The starting design was an 87-residue minibinder that lay with its second helix across ribosomal-protein-alanine acetyltransferase from Fastidiosibacteraceae, while its third helix reached a loop of the target.

Target sequence: MQYQILPLGENHLPQMMDIEREVFEYPWSASQMKDSILSAHTETWGLFDLNHQLIAFAVISVIFDEAEILNFSVAKSYQHQGFGQKLLAYLMNHLSYKQIEKLFLEVRITNIPAISIYRKYGFEEISIRKNYYRVGDKHEDALVLQATLQIQHSTHYF

Starting binder sequence: MKLRLKGWEKLEDRELAEVVQSALGELKEYLASKDDPASRDMAFIAEYGQRKGETADPAELRRLVEKLIPAIRAFLESQGLPADLEV

The predicted pose of the binder on its target:
Amino acid sequence: MQYQILPLGENHLPQMMDIEREVFEYPWSASQMKDSILSAHTETWGLFDLNHQLIAFAVISVIFDEAEILNFSVAKSYQHQGFGQKLLAYLMNHLSYKQIEKLFLEVRITNIPAISIYRKYGFEEISIRKNYYRVGDKHEDALVLQATLQIQHSTHYF
Amino acid sequence: MKLRLKGWEKLEDRELAEVVQSALGELKEYLASKDDPASRDMAFIAEYGQRKGETADPAELRRLVEKLIPAIRAFLESQGLPADLEV
């Protein structure tokens, strides 16, 4: 299936919130999502089909020389079709041209499928945050993962 | 709000980690009621600083503080607040 990856703006907030509320038990609020779109220290990227339907999105903080994936979501009907991996690969390549050496994320320690994918892309465990995620009346630990990006020269890309 | 980071270079590693987390916590508390663009941007920096500080080794923490101090000072000045990061 053909797709397009584009930066997101405030006009995409409704589609982002539809995915967010569908995917997460404790979704970001619309206000939190809007703040992340508007911040000078974030980039928000979306993967679209050719009919302009938002399939997946990511919110990345870029602060100093490091980046962190703050939110990464794939619409439920499009999950398990490789779109998350396509978006991740795009972002890692994009960041490598911005002189970003390190990319971080947090993931539920129980999310084995996601952890397996991140390891495939060169992420390694660097820490654990105890009781980080809420699960009903209990909490789950988060793994903190880091990838070291291969910095690219802009003269080789046009 | 009083941020106590002056003289941070001379703090022992454990003391620096505690002071940094305390200072960032106070900054986040101040920012919680703000929604102007500068405060929103500073909130992302403060959250980043807390998360990085929690997993940083001593050398990484000192490099982090070197970057955070100017950013926080510039923000406080933009808010008309004392840019006094003193003990």

Along helix 2, binder Arg40 paired with target Asp35, and binder Asp41 and Ile45 rested against target His41. Binder Phe44 nestled among target Asp35, Ser36, Ser39, Thr42 and Leu70, while binder Tyr48 covered target Ile63 and Phe64 and hydrogen-bonded to Glu66. Salt bridges joined binder Arg51 to target Glu68 and Glu106, binder Lys52 to target Glu66, and binder Glu54 to target Arg129. From helix 3, binder Lys67 met target Phe64 and Asp65.

All structures and binding effects here were computed, and none was tested by experiment. Each candidate was built on the best design so far, called the baseline, and compared with it.

The first candidate combined Ile45→Leu and Tyr48→Leu, and it was predicted to underperform the starting design. It could not be placed reliably on the target, so its contacts were unknown. Leucine lacks the ring and hydroxyl that binder Tyr48 had offered target Ile63, Phe64 and Glu66, although the reshaped side chain beside target His41 may also have mattered. Neither substitution was kept.

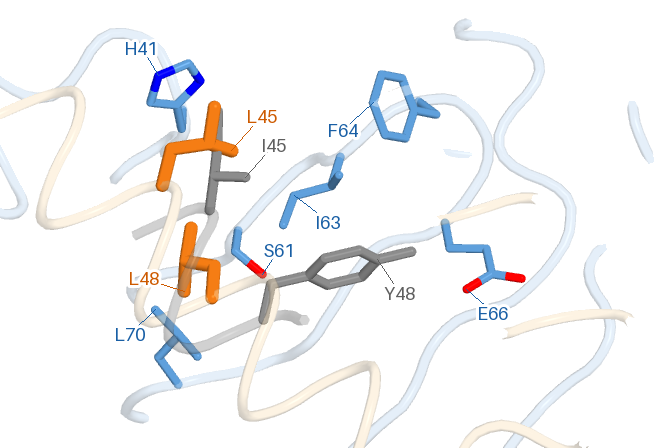
Ile45→Leu and Tyr48→Leu near target His41, Ile63, Phe64 and Glu66, with old side chains in gray, new ones in orange and target residues in blue. Each close-up shows one of several predicted models, with close polar atoms joined by dashes; the discussion ignores those that don't recur across predictions.

With Glu54→Ala, the predicted binding outlook was likely negative, and the baseline stood. Again no dependable placement emerged. A methyl group cannot replace the carboxylate that had paired with target Arg129, which suggested that this salt bridge helped anchor the far end of helix 2.

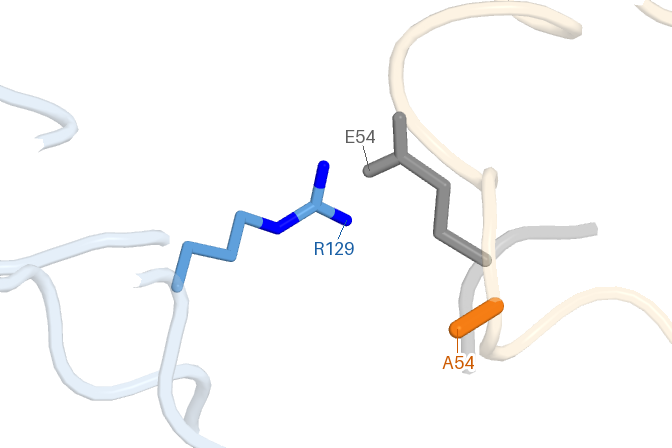
Glu54→Ala beside target Arg129.

For the candidate carrying Asp41→Phe and Phe44→Trp, binding was expected to be on par with the baseline's. The binder settled differently: its Phe41 touched target His41 and Ile63, without the aspartate's hydrogen bonds to target Ser39 and Ala40. Binder Trp44 left the phenylalanine's site for target Ser61, Ile63 and Glu66 through Glu68. The new contacts may have merely offset the lost ones, and the pair was set aside.

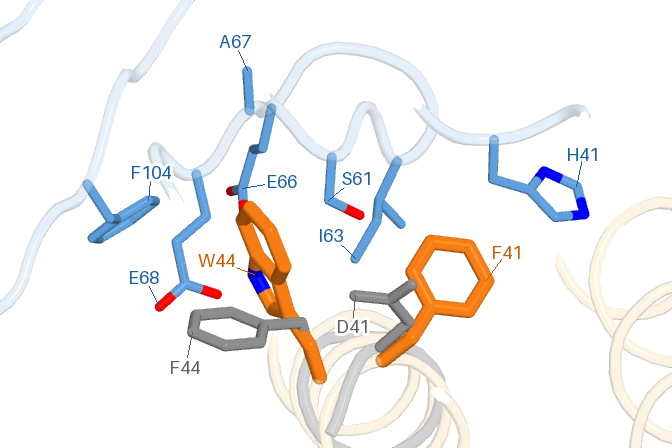
Asp41→Phe and Phe44→Trp near target His41, Ile63 and Glu66, with the old binder overlaid on the new pose.

When Lys52→Arg was assessed, the binder was predicted to outperform the baseline by a wide margin. Arginine kept the salt bridge to target Glu66 and added close contact with that residue and target Phe104. Its broad, flat guanidinium group probably suited a site with both charge and an aromatic surface, despite the nearby positive charge of target Lys102 and some contacts lost by binder Arg40 and Asp41. This became the baseline.

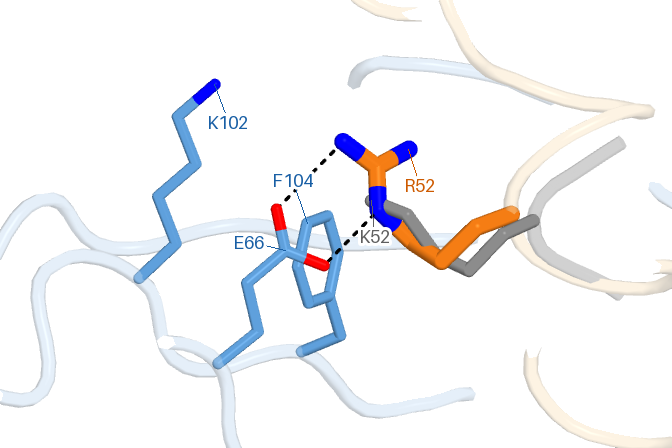
Lys52→Arg with target Glu66, Lys102 and Phe104.

Asp41→Tyr together with Glu54→Gln gave a likely negative binding forecast. Binder Tyr41 touched target His41 just as the aspartate had, while binder Gln54 reduced the salt bridge with target Arg129 to a hydrogen bond. A need for negative charge at position 54 would also fit the alanine result, but the bulky tyrosine could have contributed. Both were dropped.

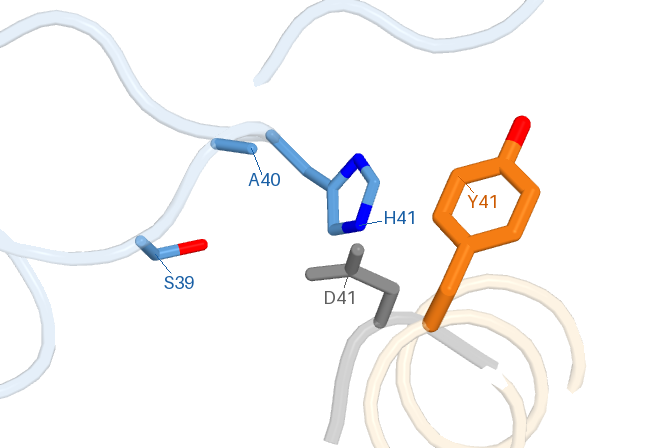
Asp41→Tyr beside target Ser39, Ala40 and His41.

With Tyr48→Arg and Lys67→Glu, we expected binding far weaker than the baseline's. Binder Arg48 formed a salt bridge with target Glu66 but gave up the tyrosine's contact with target Phe64. On helix 3, binder Glu67 still touched that ring, yet faced target Asp65 with a like charge where lysine had paired with it. Repulsion and lost aromatic packing were both plausible causes, and the baseline stayed.

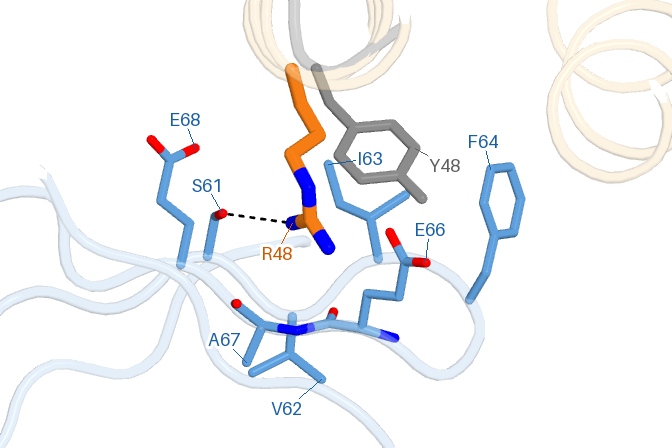
Tyr48→Arg among target Ser61, Ile63, Phe64 and Glu66.

Next came Glu60→Lys in helix 3, which was predicted to underperform the baseline. The glutamate had formed a salt bridge with target Lys102, whereas the lysine found no lasting partner. Binder Arg52 also lost its packing against target Glu66. The acid, which was retained, may have helped balance the positive charges gathered here.

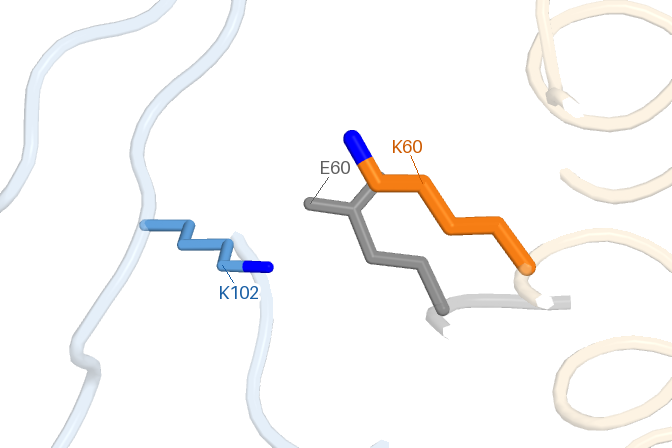
Glu60→Lys and target Lys102.

For Ala43→Lys in helix 2, the computed outlook for binding was likely positive. Alanine had made no steady contact, and lysine only grazed target Asp35. Nearby, binder Arg40 regained its packing against target Asp35 and Leu38, and binder Asp41 its hydrogen bond to target Ser39, although binder Arg51 lost its links to target Glu106 and Tyr132. Extra positive charge near an acid may have settled this end of the helix. The substitution was carried forward.

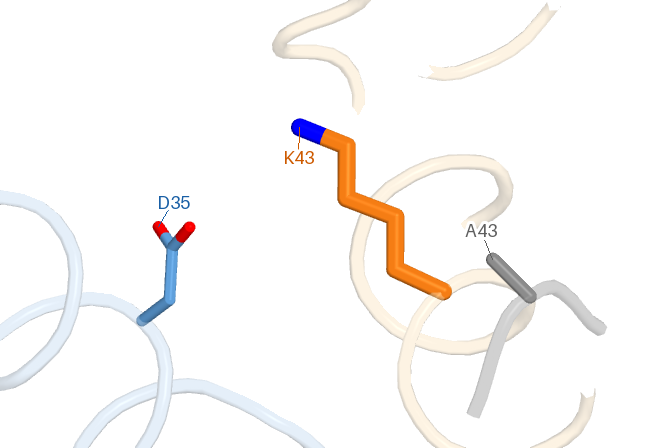
Ala43→Lys near target Asp35.

The Arg51→Gln candidate was expected to bind far more weakly than the new baseline, and it was discarded. Glutamine preserved the backbone hydrogen bond to target Arg129 and added contact with that residue, but the salt bridge to target Glu68 disappeared. Binder Ile45 and Leu68 also slipped away from target Ile63 and Phe64, respectively. A shorter, neutral side chain seemed a poor match for this acidic stretch.

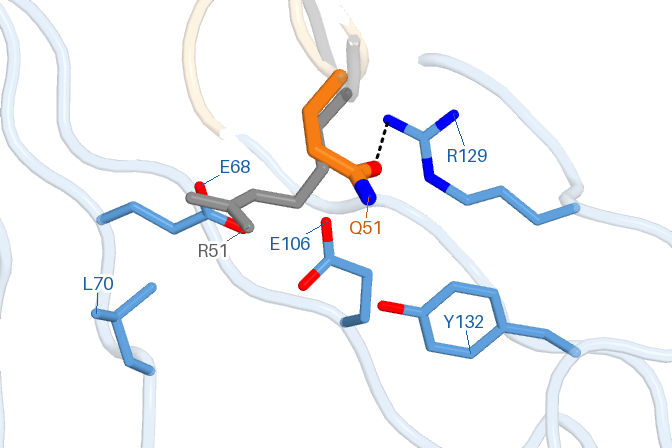
Arg51→Gln among target Glu68, Glu106, Arg129 and Tyr132.

Leu31→Val and Ala71→Leu were assessed together, and the modelled binder outperformed the baseline. Position 31, in helix 1, had no steady target contact before or after. In helix 3, Leu71 lay against target Phe64, which alanine had scarcely reached, and binder Lys43 and Arg52 gained salt bridges to target Asp35 and Glu66, respectively. Better burial of the ring was a reasonable explanation, though neither substitution was tried alone. Both entered the baseline.

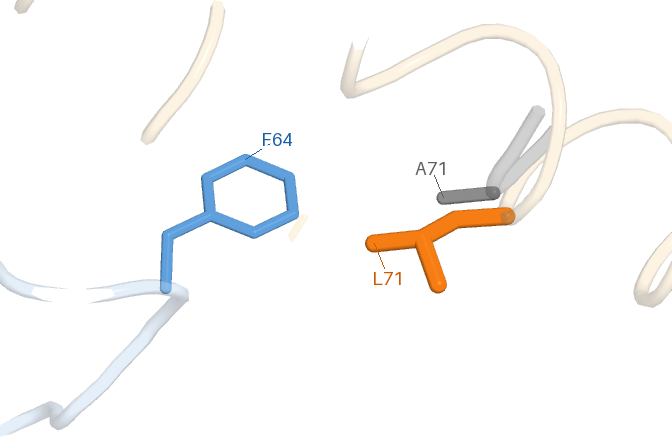
Ala71→Leu beside target Phe64.

The predicted effect of Arg51→Glu with Leu71→Ile on binding was likely negative. Binder Ile71 still touched target Phe64, but binder Glu51 lost the backbone hydrogen bond to target Arg129 and brought negative charge close to target Glu68 and Glu106. Although the baseline's arginine no longer bridged either acid, its charge probably still suited the neighborhood. Isoleucine's different branching could also have played a part, and neither change was adopted.

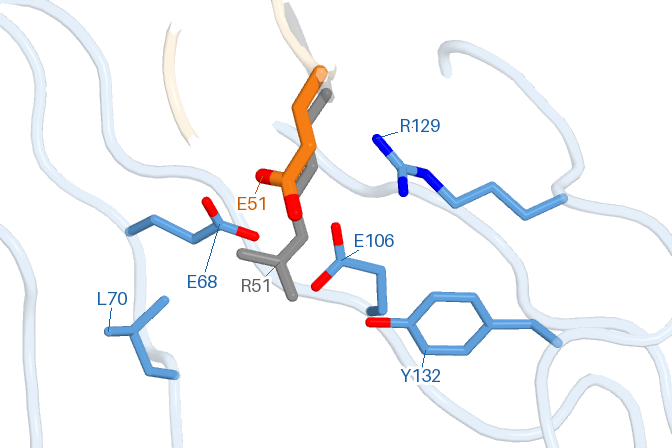
Arg51→Glu near target Glu68, Glu106 and Arg129.

For Arg52→Phe plus Leu68→Val, expected binding fell far below the baseline's. Binder Phe52 touched target Glu66 but could not form the arginine's salt bridge, and contact with target Phe104 vanished. The smaller binder Val68 still reached target Phe64. The lost charge pair was the likelier cause, given the earlier result at position 52, though the effects were not separated. The baseline was unchanged.

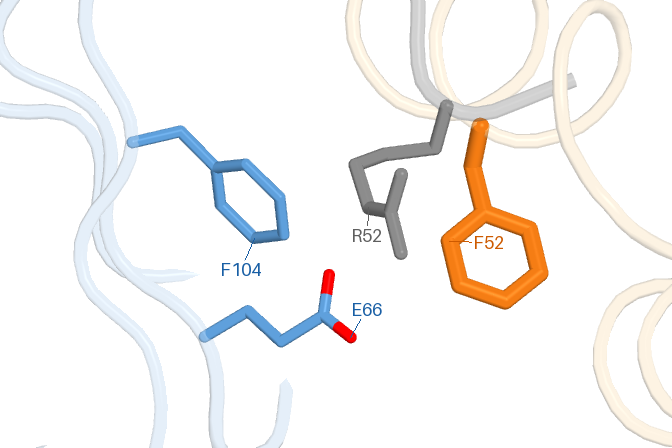
Arg52→Phe with target Glu66 and Phe104.

Assessed alone, Phe44→Met gave a binder predicted to trail the baseline. The ring had spanned target Asp35, Ser36, Ser39, Thr42 and Leu70, whereas methionine reached only Thr42. Binder Lys43 also lost its salt bridge to target Asp35. A slender, flexible chain apparently could not fill this broad site, so phenylalanine stayed.

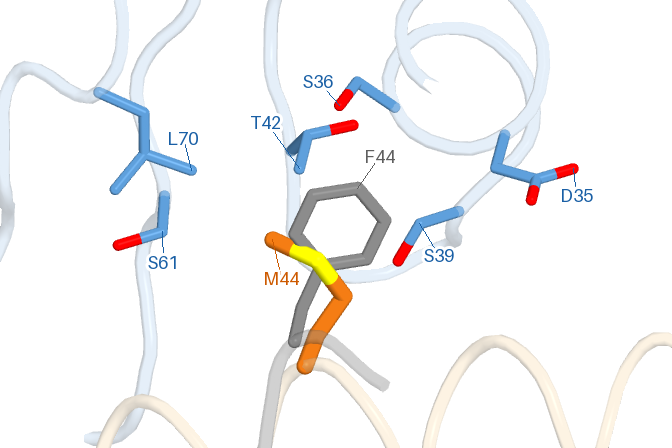
Phe44→Met among target Asp35, Ser36, Ser39, Thr42 and Leu70.

With Tyr48→His and Leu68→Phe, the modelled binding outlook was likely negative. Binder His48 hydrogen-bonded to target Glu68 as well as Glu66, but lost the tyrosine's contact with target Phe64. Binder Phe68 kept the leucine's hold on that ring and added target Ile63. With contacts mostly gained, the result had no clear explanation, although arginine at position 48 had also missed target Phe64. The pair was not kept.

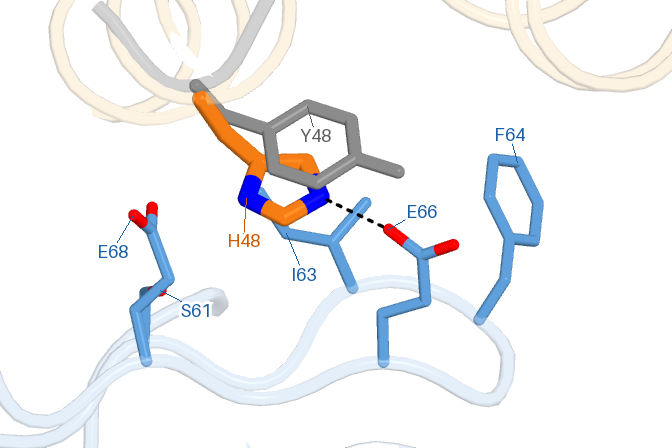
Tyr48→His near target Ile63, Phe64, Glu66 and Glu68.

For Thr55→Asp in helix 2, we expected binding comparable to the baseline's. Threonine had only brushed target Ser127 and Arg129, while aspartate hydrogen-bonded to the serine and formed a salt bridge with the arginine. Meanwhile, binder Arg52 switched partners from target Glu66 to Glu68, which may have cancelled any gain. Threonine remained.

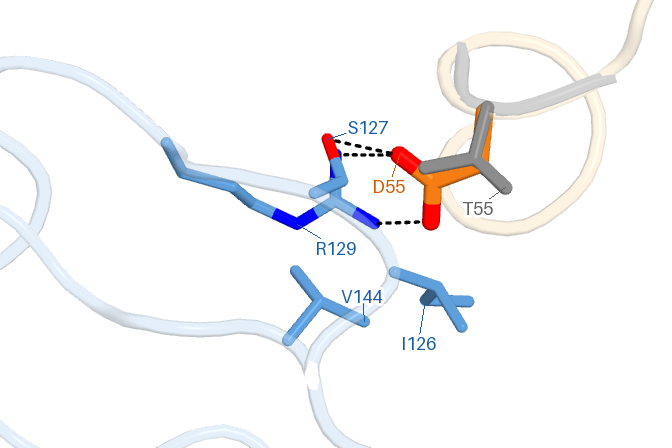
Thr55→Asp beside target Ser127 and Arg129.

The best design overall carried Leu31→Val, Ala43→Lys, Lys52→Arg and Ala71→Leu. It was predicted to bind far better than the starting design, with a confidently modelled interface.

Final binder sequence: MKLRLKGWEKLEDRELAEVVQSALGELKEYVASKDDPASRDMKFIAEYGQRRGETADPAELRRLVEKLIPLIRAFLESQGLPADLEV

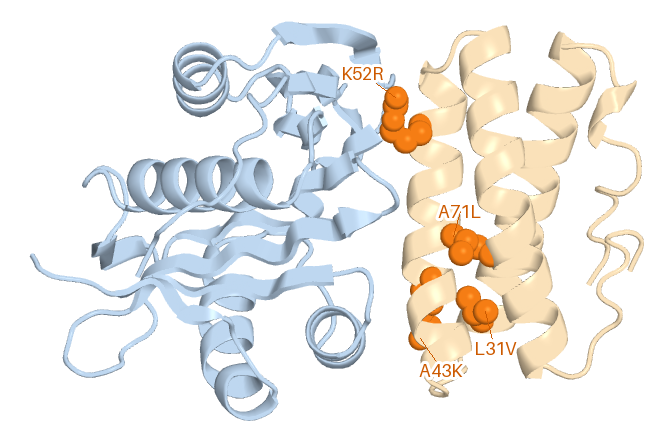
The final complex, with the target in pale blue, the binder in pale orange and side chains that differ from the start as orange spheres.

Taken together, the predictions favored a binder whose second helix carried an aromatic center flanked by matched charges. The center was binder Phe44, spread between target Asp35 and Leu70, and binder Tyr48, reaching both target Phe64 and Glu66. Arginine at binder position 52, against target Glu66 and Phe104, gave the largest predicted gain. Positive side chains were also favored at binder position 43, near target Asp35, and position 51, near target Glu68, as were acids at binder positions 54 and 60, facing target Arg129 and Lys102. On helix 3, the preferred design gathered binder Lys67, Leu68 and Leu71 around target Phe64, though these were only varied alongside other positions.

The predictions disfavored removing or reversing the matched charges and replacing the central rings with smaller or nonaromatic side chains. Extra hydrogen bonds or salt bridges did not by themselves improve predicted binding when established contacts were given up in exchange.